The target is 4a-hydroxytetrahydrobiopterin dehydratase from Chromatiaceae.

Target sequence: MNQGWNERQRPVRLERRLEFAEYEATRDFLDRAASLSERLAIYPDMSFGRTYVNITLHAEDDATEVGEALRQFAREIDALLKTEKTLDE

Starting nanobody (VHH), numbered sequentially along the chain: DVQLVESGGGLVQPGGSLRLSCAASGFTISDYAMGWFRQAPGKEREFIGAITRGPGSAFYAVSEWGRFTISRDNSKNTLYLQMNSLRPEDTAVYYCAASSRLLSTEPEGYDYWGQGTLVTVSS

A model of the two together, with the target as the first chain:
Amino acid sequence: MNQGWNERQRPVRLERRLEFAEYEATRDFLDRAASLSERLAIYPDMSFGRTYVNITLHAEDDATEVGEALRQFAREIDALLKTEKTLDE
Amino acid sequence: DVQLVESGGGLVQPGGSLRLSCAASGFTISDYAMGWFRQAPGKEREFIGAITRGPGSAFYAVSEWGRFTISRDNSKNTLYLQMNSLRPEDTAVYYCAASSRLLSTEPEGYDYWGQGTLVTVSS
């Protein structure tokens, strides 16, 4: 489930804002997100301040909707925010 | 050998735009994480953003309203920093850098550095 993610059009994309208690947590997340990006070959754009990260997952230029690969990547990003995999289905 | 050369700096009015270039030689930029830093007088070198290797993800520090955009042109082996809505506090020497690490927001994580290009935003 991609809760907290906003699906947008023009261009087709997923967006999310994440907030952290302090800069060290923000930095740790960025490092993990970079590793996930390389492992799954999904390449988000990110912006961050000391305690926040904004993430954008772009669909391909000719896409009319967000595909499953991006939705799975969004779920993997959300999993980075927890100490254990969520089972709340 | 390995060389990074920044260009495109100069004097610009507040609210203006500027695009910096970083031409690389001696290596292929898509094989490295490529970053932009800046250093204002009397301050520590500040991370602006980076693009990871391969197709690459862009990561931006302190990107108010998305004013800065990092891109690269692999056919020209050149990294770019597009800066919009410039403010006097953006005045600094801007550096590009290359890292063999996946990503680093710290200067110590970068192996190669350019000589810098001065950007002055003055009203």

Every structure here, and every gain, loss or tie, is a computed estimate and has not been measured.

## Variant 1: position 53

The binder's Arg53, in CDR2, forms a salt bridge with target Glu38. What does p.Arg53Gly do?

Result: Predicted affinity is far lower, and the starting design remains the incumbent. The variant has no reliable modelled placement. Glycine offers no charge to pair with Glu38, which sits on a target helix, so losing the salt bridge is a likely cause.

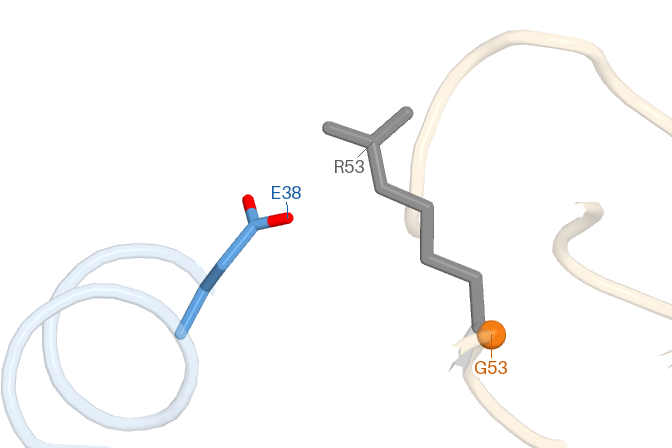
The change p.Arg53Gly overlaid on the incumbent's pose, with the old side chain in gray, the new residue in orange and target Glu38 in blue. Dashes in these pictures mark polar contacts in a single prediction; some don't hold up in repeat predictions, and the text doesn't count them.

## Variant 2: position 106

In CDR3, how does the binder fare when p.Glu106Phe replaces an acid with an aromatic ring?

Result: It comes out behind in the prediction. Glu106 forms a salt bridge with target Arg27, which neutral phenylalanine cannot reproduce. That probably explains the setback, although the pose is too uncertain to show where the ring goes.

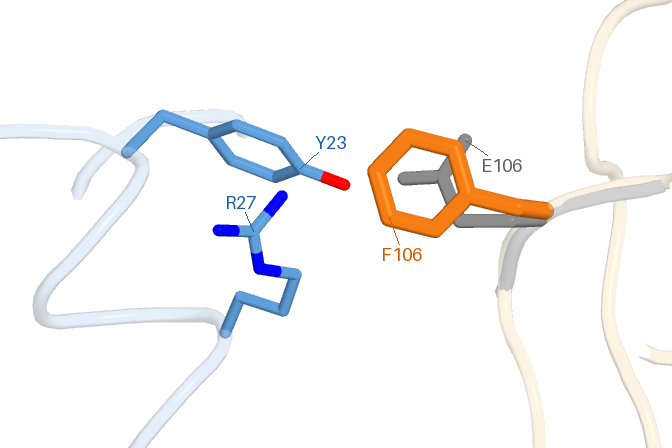
The change p.Glu106Phe overlaid on the incumbent's pose, beside target Tyr23 and Arg27.

## Variant 3: position 53

What happens when p.Arg53Tyr offers target Glu38 a large side chain that can donate a hydrogen bond?

Result: The variant is predicted to bind far more weakly, and no dependable pose emerges. Since tyrosine and glycine both fall well short of arginine, this position seems to need positive charge more than bulk.

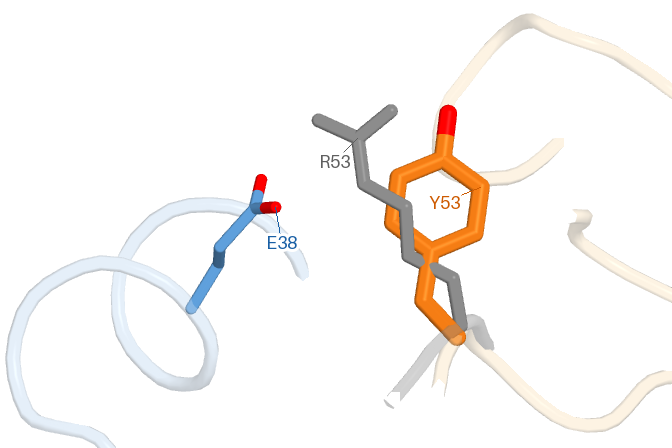
The change p.Arg53Tyr overlaid on the incumbent's pose, near target Glu38.

## Variant 4: position 58

The binder's Ala58, in CDR2, lies along a target strand. What follows from p.Ala58Arg?

Result: Predicted affinity is far higher, and this variant becomes the incumbent. Alanine uses only its backbone, hydrogen bonding to target Asp45 and Met46. Arginine bonds backbone to backbone with Pro44 and Met46, while its side chain rests against Asp45 and forms a salt bridge with it. Adding a complementary charge to the backbone pairing probably accounts for the gain.

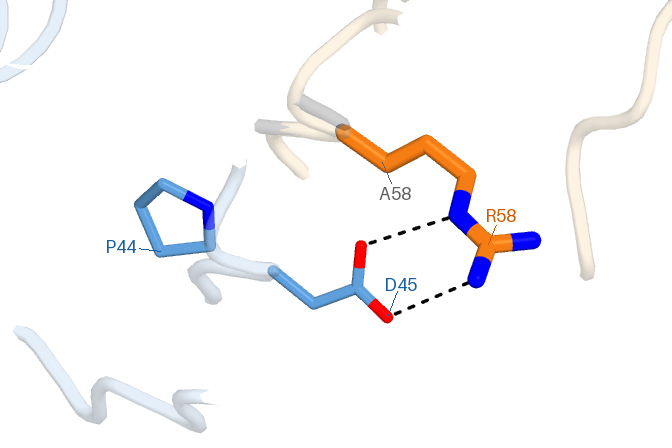
The change p.Ala58Arg with target Pro44 and Asp45.

## Variant 5: position 102

How does a larger hydrophobic side chain in CDR3, from p.Leu102Trp, compare with the incumbent?

Result: It is predicted to impair binding severely. Leu102 lies against target Ala34, Ser35 and Glu38 on a helix surface. The broad, rigid indole may not fit there, but the variant cannot be placed well enough to confirm a clash.

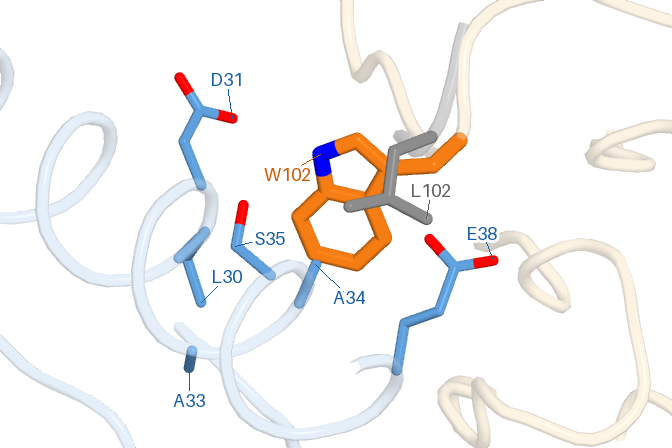
The change p.Leu102Trp overlaid on the incumbent's pose, among target residues including Ala34, Ser35 and Glu38.

## Variant 6: position 57

In CDR2, p.Ser57Ile exchanges a small polar side chain for a branched, nonpolar one. Which way does the prediction move?

Result: The variant falls far behind in the prediction, with no settled pose. Ser57 nestles against target Tyr43 and Pro44, hydrogen bonding to Ser37 and the Pro44 backbone. Isoleucine lacks the hydroxyl and needs more room, and either difference could matter.

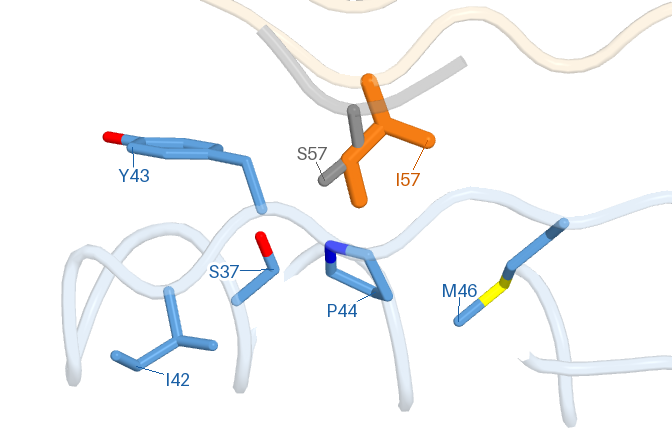
The change p.Ser57Ile among target residues including Ser37, Tyr43 and Pro44.

## Variant 7: position 56

The binder's Gly56, in CDR2, only grazes target Tyr43. What comes of p.Gly56Trp?

Result: Predicted affinity is much lower. Tryptophan reaches target His58 in a shifted pose, where the binder also gains contacts with Tyr23, Phe48 and Gly49. However, binder Arg53 loses its salt bridge to Glu38, Pro55 leaves Tyr43, and Ser57 loses its hydrogen bond to Ser37. The new contacts apparently cannot repay those losses.

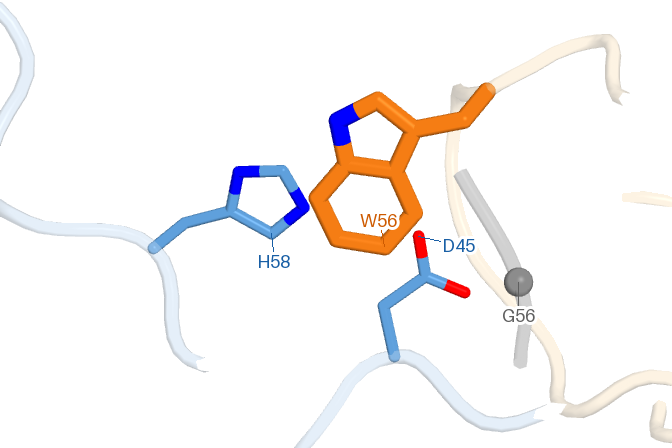
The change p.Gly56Trp with target Asp45 and His58, the incumbent overlaid on the new pose.

## Variant 8: position 105

In the incumbent, Thr105 of CDR3 hydrogen bonds to target Tyr23 and touches Phe48. What is the effect of p.Thr105Ile?

Result: The variant is predicted to bind more tightly and becomes the incumbent, keeping Arg58. Isoleucine gives up the hydrogen bond but contacts target Tyr23, Arg27, Leu30 and Phe48. The rings and aliphatic carbons of this patch seem to suit a nonpolar side chain better than a hydroxyl.

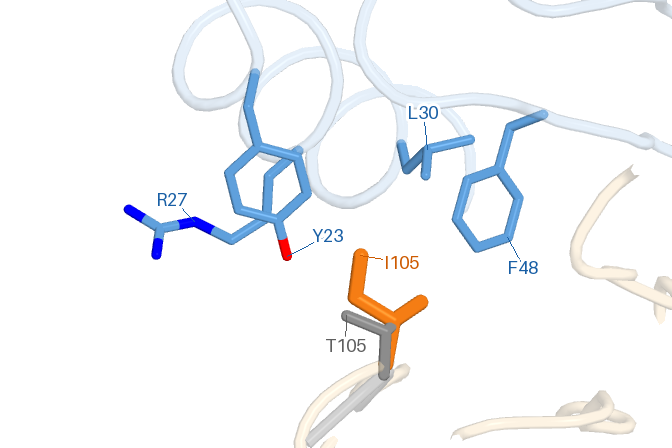
The change p.Thr105Ile with target Tyr23, Arg27, Leu30 and Phe48.

## Variant 9: position 59

With p.Phe59Leu, a CDR2 position stays hydrophobic but is no longer aromatic. How does the design respond?

Result: Predicted affinity is about the same, and the incumbent keeps Phe59. Phenylalanine contacts target Leu30, Ala34 and Met46. Leucine keeps Leu30 and Met46 and trades Ala34 for Phe48, which binder Ala61 now also touches. Hydrophobic coverage appears to matter more here than the ring itself.

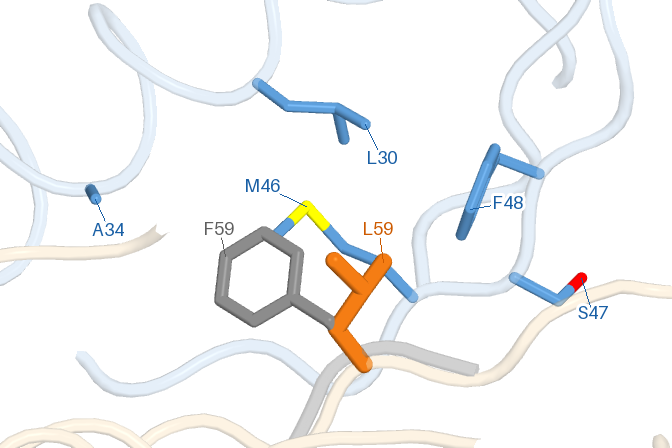
The change p.Phe59Leu among target residues including Leu30, Ala34, Met46 and Phe48.

## Variant 10: position 58

With Ile105 in place, what does p.Arg58Ala do to the binder?

Result: It is predicted to impair binding greatly, so Arg58 stays. Alanine retains the backbone bond to target Met46 but loses the one to Pro44, along with the Asp45 salt bridge. Elsewhere, binder Leu102 gains contact with Glu38, and Glu106 loses a hydrogen bond to Tyr23. Arginine is thus favored with either threonine or isoleucine at 105.

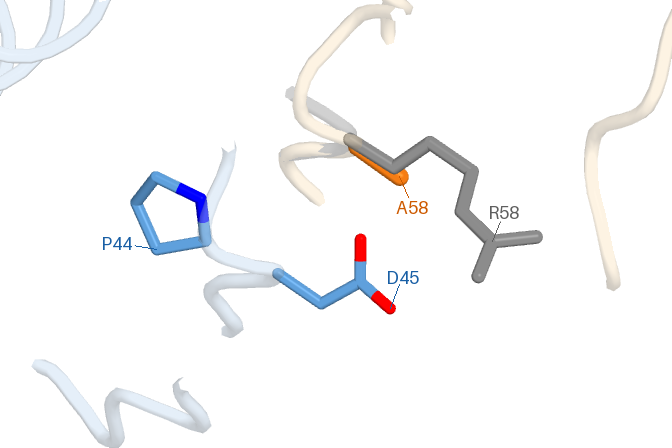
The change p.Arg58Ala with target Pro44 and Asp45.

## Variant 11: position 57

What if p.Ser57Trp gives the binder an aromatic ring beside target Tyr43 and Pro44?

Result: Predicted affinity is far lower, and the binder's placement becomes uncertain. Tryptophan can stack against tyrosine or proline, but it needs space to do so. It probably cannot match serine's close, hydrogen-bonded fit against this target loop.

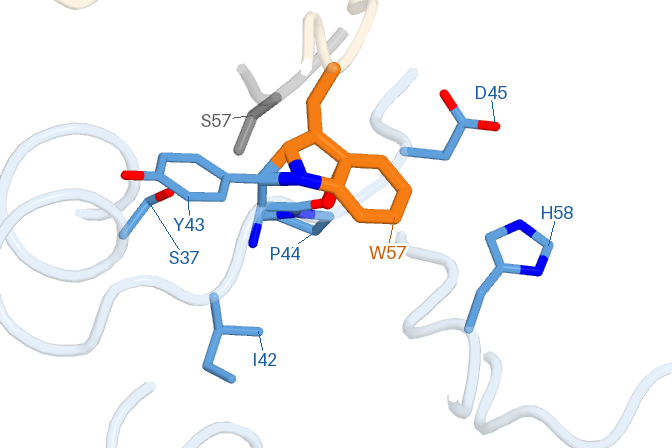
The change p.Ser57Trp among target residues including Ser37, Tyr43 and Pro44.

## Variant 12: position 57

Lysine is flexible and can donate hydrogen bonds. How does p.Ser57Lys fare?

Result: This variant is predicted to bind much more weakly. The binder adopts a different pose, in which Lys57 has no lasting contact with the target. Branched, aromatic and charged replacements all fare poorly, suggesting that the site depends on serine's small size, its hydroxyl or both.

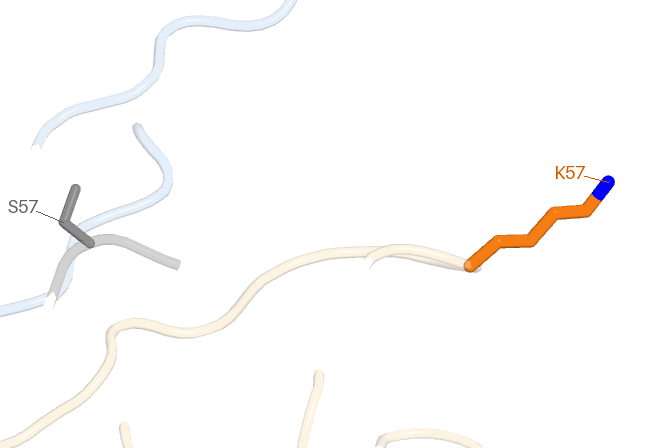
The change p.Ser57Lys, with the incumbent overlaid on the new pose and no target residue near enough to draw.

## Variant 13: position 56

Leucine is smaller than tryptophan. Where does p.Gly56Leu leave the binder?

Result: It comes out far behind the incumbent in the prediction. Glycine's light touch on target Tyr43 seems too minor to explain this, and the variant yields no trustworthy pose. Glycine may allow a CDR2 backbone turn that other residues resist.

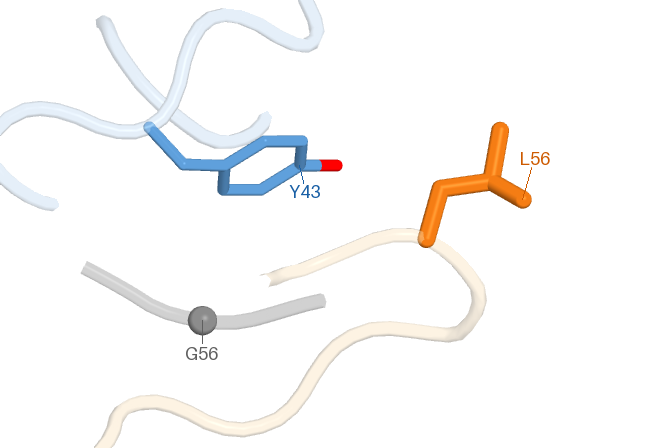
The change p.Gly56Leu overlaid on the incumbent's pose, near target Tyr43.

## Variant 14: position 104

The binder's Ser104, in CDR3, makes no consistent contact with the target. What does p.Ser104Ala bring?

Result: It is predicted to improve binding, and Ala104 joins Arg58 and Ile105 in the incumbent. Alanine just brushes target Arg27, while binder Ile105 loses contact with Tyr23 and Leu30, and Glu106 loses its hydrogen bond to Tyr23. These contacts do not explain the gain, though an effect on loop shape is possible.

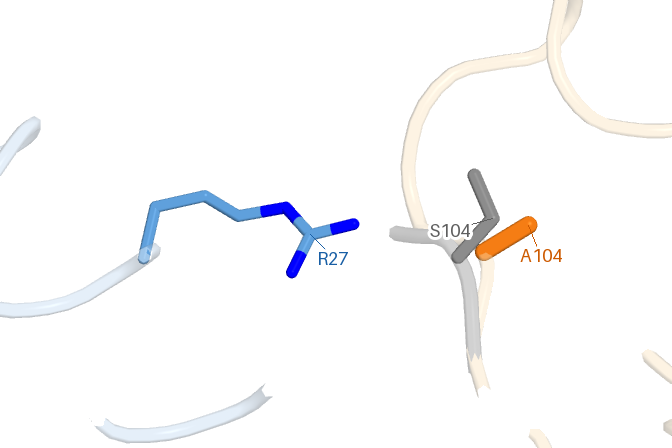
The change p.Ser104Ala with target Arg27.

## Variant 15: position 56

How does CDR2 take the unbranched, flexible side chain of p.Gly56Met?

Result: Predicted affinity is far lower. The pose shifts, and Met56 finds no stable partner. Binder Glu64 gains contacts with target Arg50, but Pro55 and Ser57 leave Tyr43, and Ser57 loses its bond to the Pro44 backbone. Even a pliable side chain seems to unseat this loop.

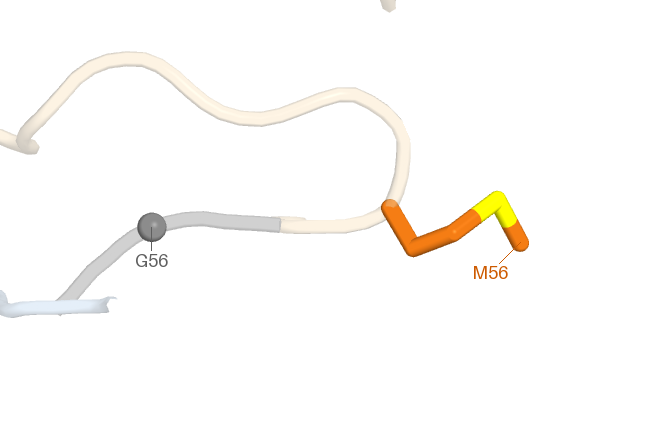
The change p.Gly56Met, with the incumbent overlaid on the new pose and no target residue within drawing range.

## Variant 16: position 56

Now that the incumbent carries Ala104, what does p.Gly56Leu do?

Result: It is again predicted to bind far more weakly. In a shifted pose, Leu56 holds no contact with the target. Binder Ile105 regains Tyr23, but Ser57 loses its hold on Tyr43 and Pro44. As with tryptophan and methionine, neighboring contacts suffer, which supports a role for glycine in shaping the loop.

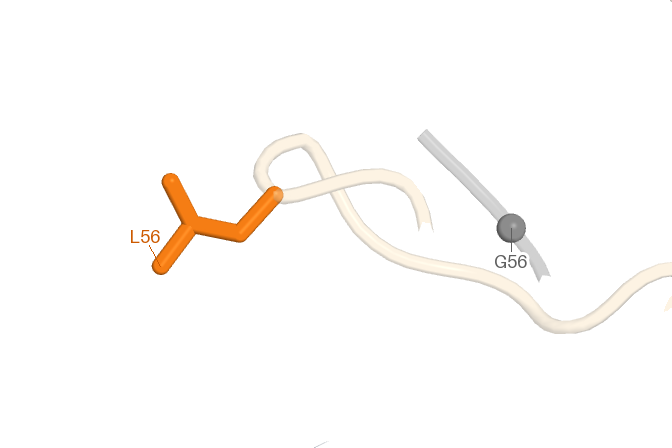
The change p.Gly56Leu, with the incumbent overlaid on the new pose and no target residue close enough to show.

## The best design and what the target favors

The best design overall carries p.Ala58Arg, p.Ser104Ala and p.Thr105Ile. Its predicted affinity is far higher than that of the start, and its interface is modelled with confidence.

Its sequence: DVQLVESGGGLVQPGGSLRLSCAASGFTISDYAMGWFRQAPGKEREFIGAITRGPGSRFYAVSEWGRFTISRDNSKNTLYLQMNSLRPEDTAVYYCAASSRLLAIEPEGYDYWGQGTLVTVSS

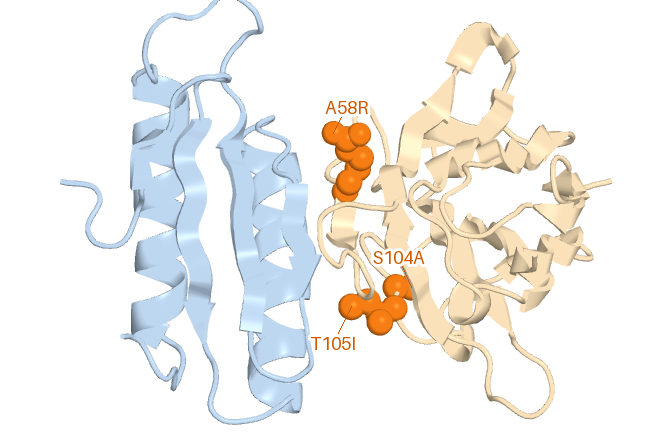
The whole final complex, with the target in pale blue, the binder in pale orange and the side chains that differ from the start as orange spheres.

The predictions favor a binder whose residues 58 and 60 pair backbone to backbone with the target stretch from Pro44 to Phe48, supported by matching charges. Binder Arg58 meets Asp45, Arg53 meets Glu38, and Glu106 meets Arg27. Each uncharged replacement tried at these positions lowers predicted affinity.

They also favor hydrophobic side chains over the target helix and the neighboring strand: phenylalanine or leucine at binder position 59, leucine at 102 and isoleucine at 105. Binder Phe47, Pro55, Tyr60 and Leu103 add packing, though no variant tests them. Alanine is preferred to serine at 104, for reasons that remain unclear.

The predictions argue against adding bulk at binder positions 56, 57 and 102. Tryptophan is strongly disfavored at 102, and Gly56 and Ser57 are best kept small, since every larger residue tried there displaces the modelled binder or leaves its pose in doubt.